Designing an antibody Fv against Clostridium SlyA

The binder covers a helical surface of SlyA, a transcriptional regulator from Clostridium. On this surface, phenylalanines and a proline lie among acidic side chains, amides and lysines. The binder is an antibody Fv with a heavy domain, VH, and a light domain, VL. All interfaces here are computer models, and effects on binding are predicted from them rather than measured.

Target sequence: MFESYDQDIGMLTNKISKKLIYYVNSNLEKFNLTTEQWVVLLNLSKQNKISQKLLAKLSGKDQSTLTRILDILERKNFIERHPSKEDRRSFAIHITETGLKITEQVIPFLDELFNNLLEDISYEKLKIYNEVLLKIDNNINKLQ

Starting design: VH: QVQLQESGPGLVKPSETLSLTCTVSGFFYGISYFHWVRQAPGKGLEWLGVINLDGRTYYNTPFTSRLTISVDTSKNQFSLKLSSVTAADTAVYYCARSNGSYIQHWGQGTLVTVSS VL: EIVLTQSPDFQSVTPKEKVTITCRASQSVIDFLHWYQQKPDQSPKLLIKHADTLESGIPSRFSGSGSGTDFTLTINSLEAEDAATYYCQQGVSLRWTFGQGTKLEIK

Predicted complex (target, then binder):
Amino acid sequence: MFESYDQDIGMLTNKISKKLIYYVNSNLEKFNLTTEQWVVLLNLSKQNKISQKLLAKLSGKDQSTLTRILDILERKNFIERHPSKEDRRSFAIHITETGLKITEQVIPFLDELFNNLLEDISYEKLKIYNEVLLKIDNNINKLQ
Amino acid sequence: QVQLQESGPGLVKPSETLSLTCTVSGFFYGISYFHWVRQAPGKGLEWLGVINLDGRTYYNTPFTSRLTISVDTSKNQFSLKLSSVTAADTAVYYCARSNGSYIQHWGQGTLVTVSS
Amino acid sequence: EIVLTQSPDFQSVTPKEKVTITCRASQSVIDFLHWYQQKPDQSPKLLIKHADTLESGIPSRFSGSGSGTDFTLTINSLEAEDAATYYCQQGVSLRWTFGQGTKLEIK
Repeated sequence: MFESYDQDIGMLTNKISKKLIYYVNSNLEKFNLTTEQWVVLLNLSKQNKISQKLLAKLSGKDQSTLTRILDILERKNFIERHPSKEDRRSFAIHITETGLKITEQVIPFLDELFNNLLEDISYEKLKIYNEVLLKIDNNINKLQ
Repeated sequence: QVQLQESGPGLVKPSETLSLTCTVSGFFYGISYFHWVRQAPGKGLEWLGVINLDGRTYYNTPFTSRLTISVDTSKNQFSLKLSSVTAADTAVYYCARSNGSYIQHWGQGTLVTVSS
Repeated sequence: EIVLTQSPDFQSVTPKEKVTITCRASQSVIDFLHWYQQKPDQSPKLLIKHADTLESGIPSRFSGSGSGTDFTLTINSLEAEDAATYYCQQGVSLRWTFGQGTKLEIK
């Protein structure tokens, strides 16, 4: 029984989302990555050699935030910026062999982490949860 | 709970292809990786390879040219094919499931003998 | 390829003794080093995950330690049922390897 949707859905979702991000960040420290850095690297591993504009869109980040993350990832030798053929003043972002190797380590680790985190939650409940989140996202987009 | 069962011929002739199937049953949560591991009589465990549900495979280097691992999600099965076998491929073959970097569920193993 | 070298290959032990088995990796596996027990004619069983975390249902006399390249499995007070072969396994990426095994027998 819900007392209020603001408290039992809105505030709770926000609280748990923050706890989840903190938990994932602390577990990614062994890879010298934050969740934000990981999101960018993962998207690039799925779709390599793309513009910074597209990578920002895929990663849900503004251009200035992405530039800062790419600087960090480049210093770690996980990515490289290459001049674009289509616009010589823009760059195509490439994942390096080192970046691919770290990605291959982090993916199964995060699968393990989330499998443990989601213990005793049925697949059917997880499927419904995912559907509810997507519907809420869509409703927000319609109301904006 | 997850259960894995190996099936296939127990005897294979030299130069032929060893073919095994692992049937996965029971209810499981999360992302799964499916492995083949073998153990020659009196010897240690040897990791052969892994497949995930999107079909991406990783093989132990000596087996890259001879090994194929595949998955049939409609039958809850994954399979091993090892071509051009010799007596050195005689072993107990295990299928296994991991949800990360270690194995949680092992099959009971099946002995495959390579002999004329 | 990451090679795991266990020591010793074989050890004959007396009940209630403390037993130490080591596993050395040819390159860092961080904490993605796991230990399995295998009794004759059985499938392996997970004992220790991530170097030092005891799997549920495993007796507390088992413990693990280490990180990077050097790892240790300890049995603090050996019991007769602990006679088995022990394997380390690295899973730092999706290409795994096992150590060669350490066989423990009861004197």

Numbering runs sequentially along each chain, without an antibody scheme. Binder residues carry a VH or VL label, and unlabelled residues belong to SlyA. Each round mutates the parent, meaning the best design so far, and is judged against it.

1. Q: VH Y33, in CDR-H1, rests against P108 and D111 and hydrogen-bonds to D111. What does VH Y33D do?

A: It ranks far lower, and the starting design remains the parent. The variant cannot be placed reliably on the target, so its contacts are unknown. Aspartate probably gives up the ring's packing while bringing a negative charge close to D111.

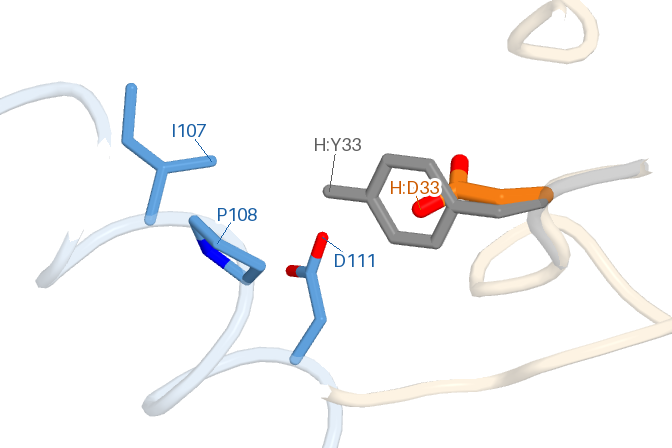
VH Y33D is laid onto the parent's pose near I107, P108 and D111, with the old side chain gray, the new one orange and target residues blue. Only one of the repeated predictions is pictured each time, with dashes for its possible hydrogen bonds; the text goes by what most predictions agree on, which may be fewer bonds.

2. Q: VH G30, in CDR-H1, grazes N115, while VH S101, in CDR-H3, hydrogen-bonds to E112 through both backbone and side chain. How does VH G30V + VH S101T fare?

A: The pair ranks higher and becomes the parent. VH T101 keeps the bonds to E112 and adds contact with P108, while VH V30 still only grazes N115. Threonine's extra methyl may supply useful packing, but neither mutation is tested alone, so the credit cannot be assigned.

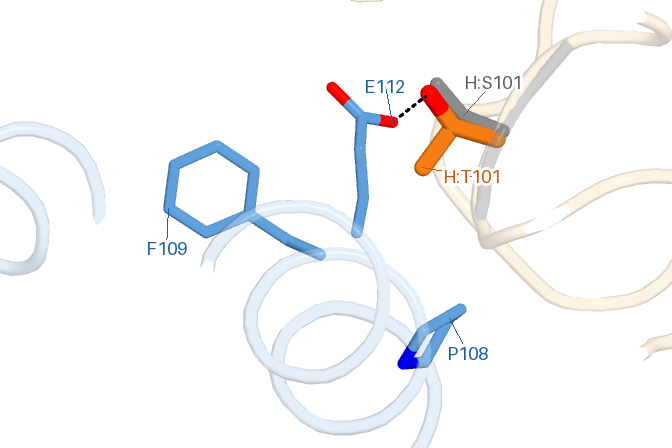
VH S101T is shown with target residues P108, F109 and E112.

3. Q: VH V30 makes only glancing contact with N115. What follows from VH V30T?

A: The rank is essentially unchanged, so valine stays. Threonine has no lasting contact with the target, which suggests that this position is too peripheral to distinguish two side chains of similar shape.

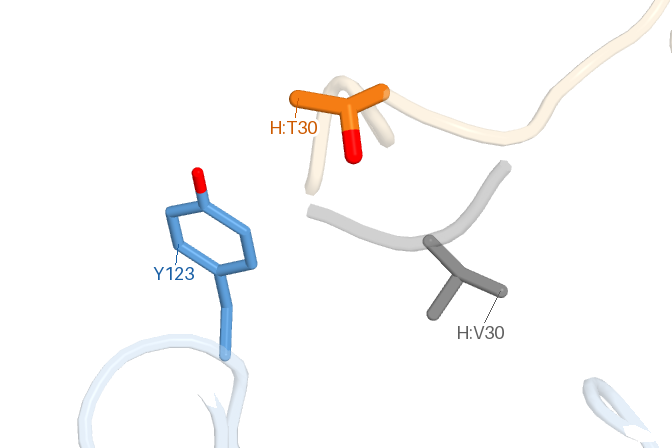
VH V30T is shown near target Y123, with the parent laid onto the new pose.

4. Q: VH T101 sits against P108 and hydrogen-bonds to E112. What is the effect of VH T101F?

A: It is expected to reduce affinity greatly and is dropped. No dependable model of the complex emerges. Serine and threonine both offer E112 a hydroxyl, whereas phenylalanine has none and is probably too bulky for the space.

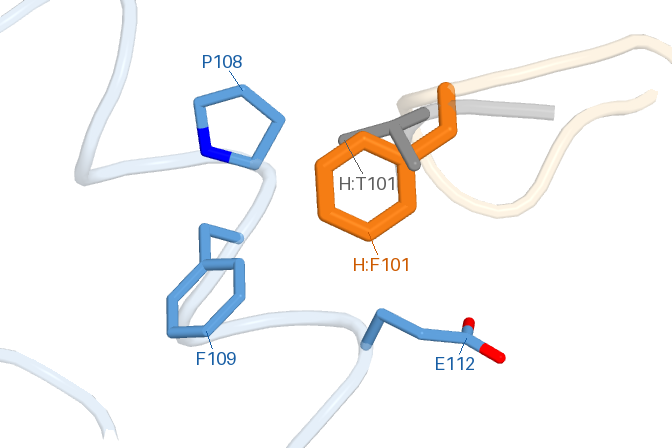
VH T101F appears beside target P108, F109 and E112.

5. Q: VH Y29, in CDR-H1, leans on Y123. How does VH Y29W compare?

A: The two rank about equally, and tyrosine is retained. Tryptophan lies against N115 instead, apparently trading one contact at the rim for another of similar worth.

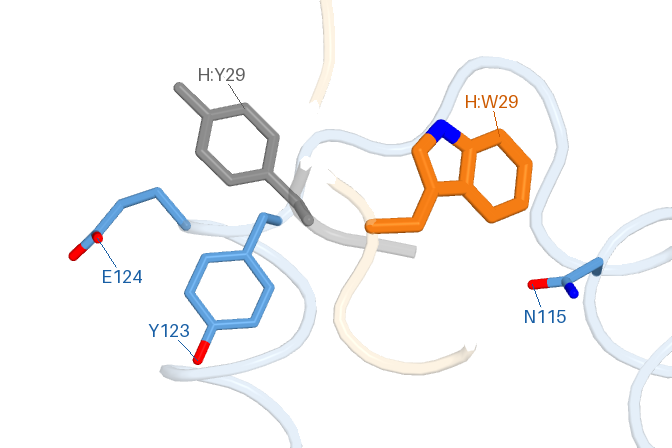
VH Y29W is drawn with target N115, Y123 and E124.

6. Q: VH N99, in CDR-H3, touches N115 and uses its backbone to hydrogen-bond with N115 and the backbone of E112. What happens with VH N99H?

A: Predicted affinity hardly moves, and the parent stands. Histidine preserves these interactions and adds packing against E112. Because the bonds come from the main chain, the identity of the side chain may matter little.

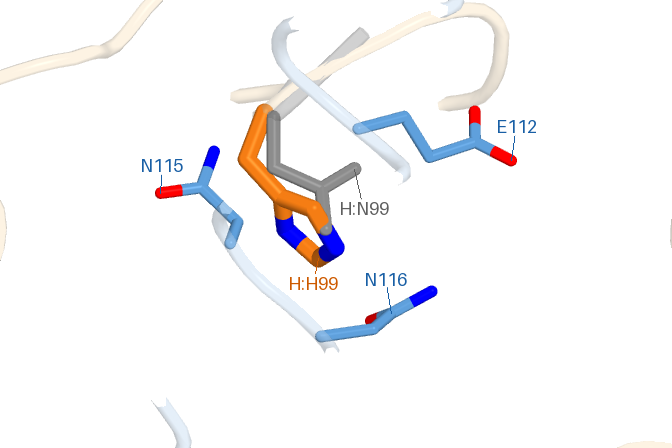
VH N99H is shown among target E112, N115 and N116.

7. Q: VH I31, in CDR-H1, contacts D111 and makes a backbone hydrogen bond to N115. VL F32, in CDR-L1, lies against F31 and F109. Where does VH I31L + VL F32Y rank?

A: It ranks far lower, and neither mutation is kept. VH L31 touches D111, F114 and N115 but loses the backbone bond, and VL Y32 keeps F109 but leaves F31. Elsewhere, VH V30 reaches L126, while VH T101 loses its backbone bond to E112. The interface seems to shift at the expense of its hydrogen bonds, though either mutation or both could be responsible.

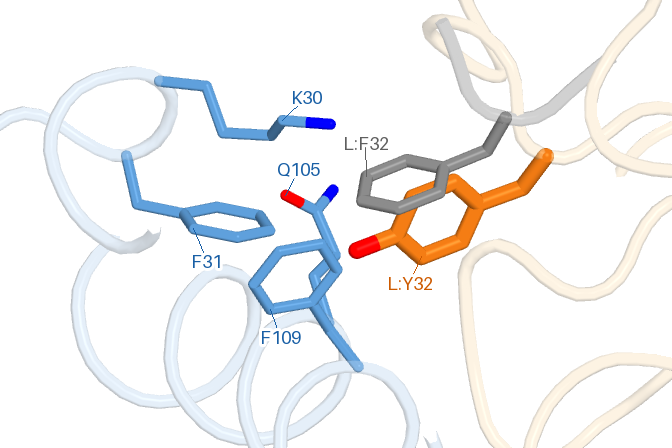
VL F32Y is shown with target K30, F31, Q105 and F109.

8. Q: VL I30, in CDR-L1, nestles against K30 and F31. What does VL I30V do?

A: This mutation is expected to reduce affinity, so isoleucine stays. Valine merely brushes K30 and no longer meets F31. Being one carbon smaller, it probably cannot reach far enough to cover this patch.

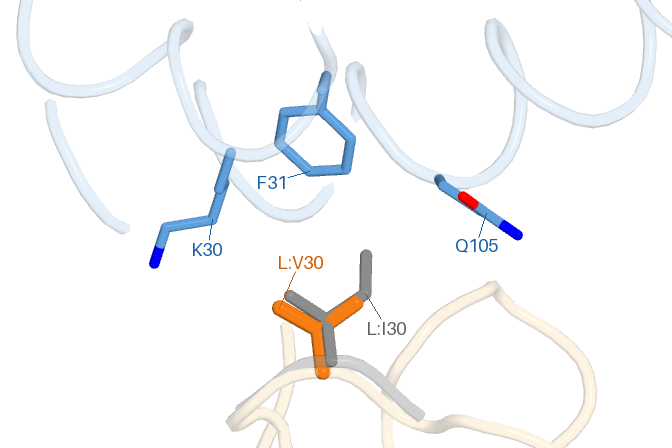
VL I30V appears near target K30, F31 and Q105.

9. Q: VH Y102, in CDR-H3, rests on E112. How does VH Y102N fare?

A: It ranks about level with the parent and is not adopted. Asparagine makes only faint contact with E112, so the ring's packing there appears to contribute little.

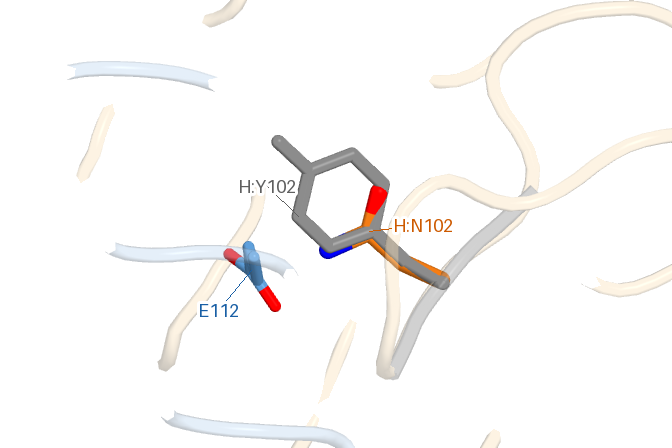
VH Y102N is drawn beside target E112.

10. Q: VH I31 touches D111, and its backbone bonds to N115. What is the effect of VH I31V?

A: No real change in affinity is predicted, and isoleucine remains. Valine keeps both interactions, suggesting that a smaller beta-branched side chain is enough here.

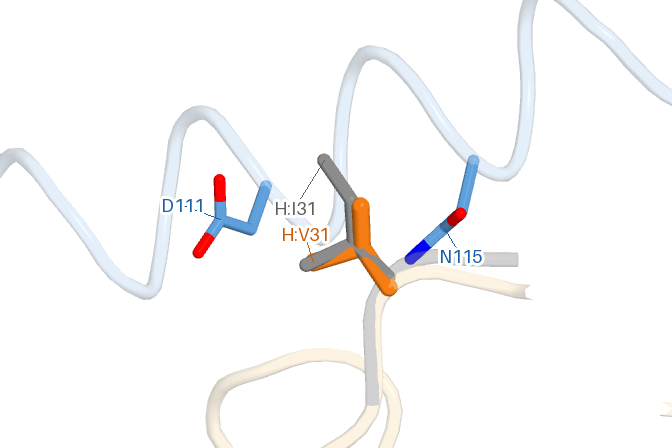
VH I31V is shown with target D111 and N115.

11. Q: VL L94, in CDR-L3, contacts P108. What happens with VL L94F?

A: It is expected to enhance affinity and is carried forward. Phenylalanine keeps P108 and also reaches E104 and I107. The broad ring likely covers more nonpolar surface across neighbouring turns of the helix, perhaps including the carbon stem of the glutamate.

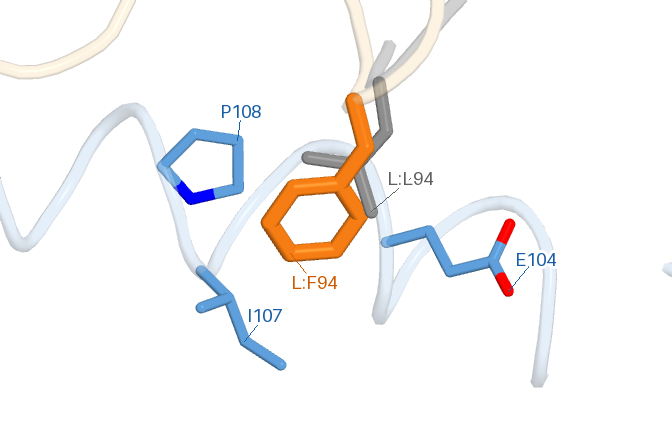
VL L94F is shown against target E104, I107 and P108.

12. Q: VL V92, also in CDR-L3, sits against Q105. How does VL V92L compare?

A: The variant ranks higher and becomes the parent. Leucine still meets Q105, while VH Y33 gains packing against P108 and VL H50, in CDR-L2, against F109. The longer side chain may help both domains sit more snugly, since the local contact alone does not explain the gain.

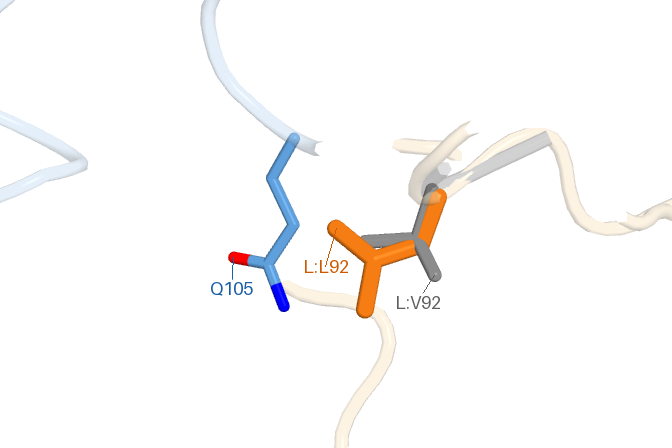
VL V92L appears beside target Q105.

13. Q: In the current parent, VL F32 touches K30, F31 and F109. What follows from VL F32W?

A: A large loss of affinity is predicted, so phenylalanine stays. Tryptophan touches the same residues, but packing is lost between VH Y33 and P108, VH T101 and E112, and VL I30 and K30. The larger ring plausibly props the binder away from the target.

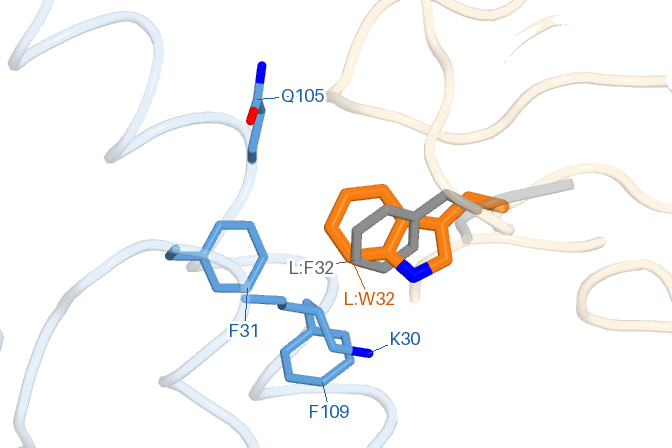
VL F32W is drawn with target K30, F31, Q105 and F109.

14. Q: VH Y29 has no persistent target contact in this parent, and VL D31, in CDR-L1, forms a salt bridge with K30. Where does VH Y29H + VL D31L rank?

A: The pair ranks lower and is set aside. VH H29 just grazes N115, VL L31 holds no stable contact, and VL H50 no longer lies against F109. Loss of the salt bridge is the likeliest cause, although the mutations are not tested separately.

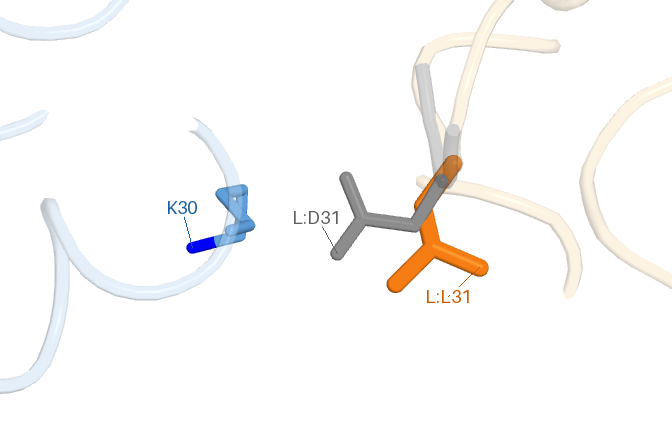
VL D31L is shown near target K30.

15. Q: VH I31 still contacts D111 and bonds to N115 through its backbone. What does VH I31V do now that the parent carries VL V92L + VL L94F?

A: Again the rank is about the same, and the parent is kept. Valine preserves both interactions, so the CDR-L3 mutations seem not to have altered what this position needs.

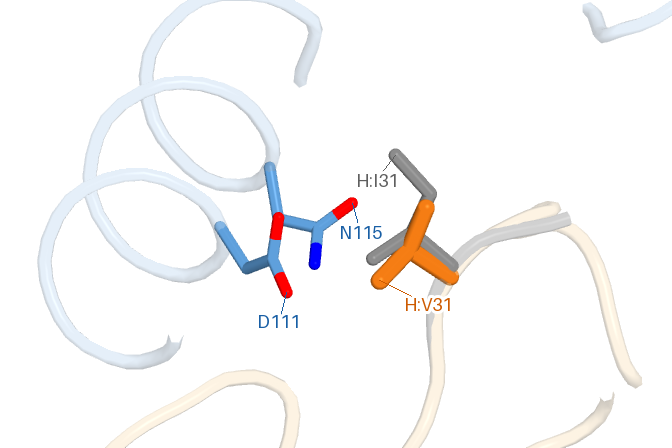
VH I31V appears with target D111 and N115.

The best design overall comes from round 12 and carries VH G30V + VH S101T + VL V92L + VL L94F. It ranks far higher than the starting design, and its interface is modelled with confidence.

Final design: VH: QVQLQESGPGLVKPSETLSLTCTVSGFFYVISYFHWVRQAPGKGLEWLGVINLDGRTYYNTPFTSRLTISVDTSKNQFSLKLSSVTAADTAVYYCARSNGTYIQHWGQGTLVTVSS VL: EIVLTQSPDFQSVTPKEKVTITCRASQSVIDFLHWYQQKPDQSPKLLIKHADTLESGIPSRFSGSGSGTDFTLTINSLEAEDAATYYCQQGLSFRWTFGQGTKLEIK

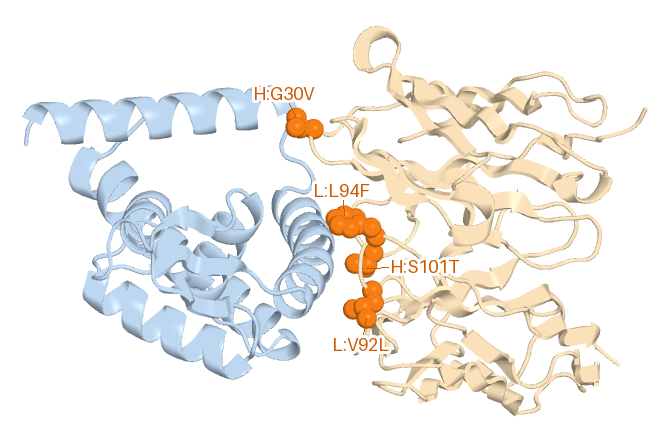
The whole final complex shows the target in pale blue and the binder in pale orange, with side chains that differ from the start as orange spheres.

The predictions favor a binder that combines hydrogen bonds to D111, E112 and N115 with close nonpolar packing around F31, P108 and F109. On the heavy side, this means tyrosine at VH 33 for P108 and D111, and a small hydroxyl-bearing residue at VH 101 for E112, with threonine preferred when paired with VH V30. Isoleucine or valine suits VH 31. Its backbone bonds to the target, as does that of VH 99, while VH 29, VH 30 and VH 102 tolerate the single mutations tried.

On the light side, the predictions favor larger hydrophobic residues in CDR-L3, with leucine at VL 92 against Q105 and phenylalanine at VL 94 across E104, I107 and P108. The patch around K30 and F31 is best served by isoleucine at VL 30, phenylalanine at VL 32 and probably aspartate at VL 31. The changes to avoid are an acid at VH 33, a bulky ring at VH 101, a shorter side chain at VL 30 and tryptophan at VL 32, along with the pairs VH I31L + VL F32Y and VH Y29H + VL D31L.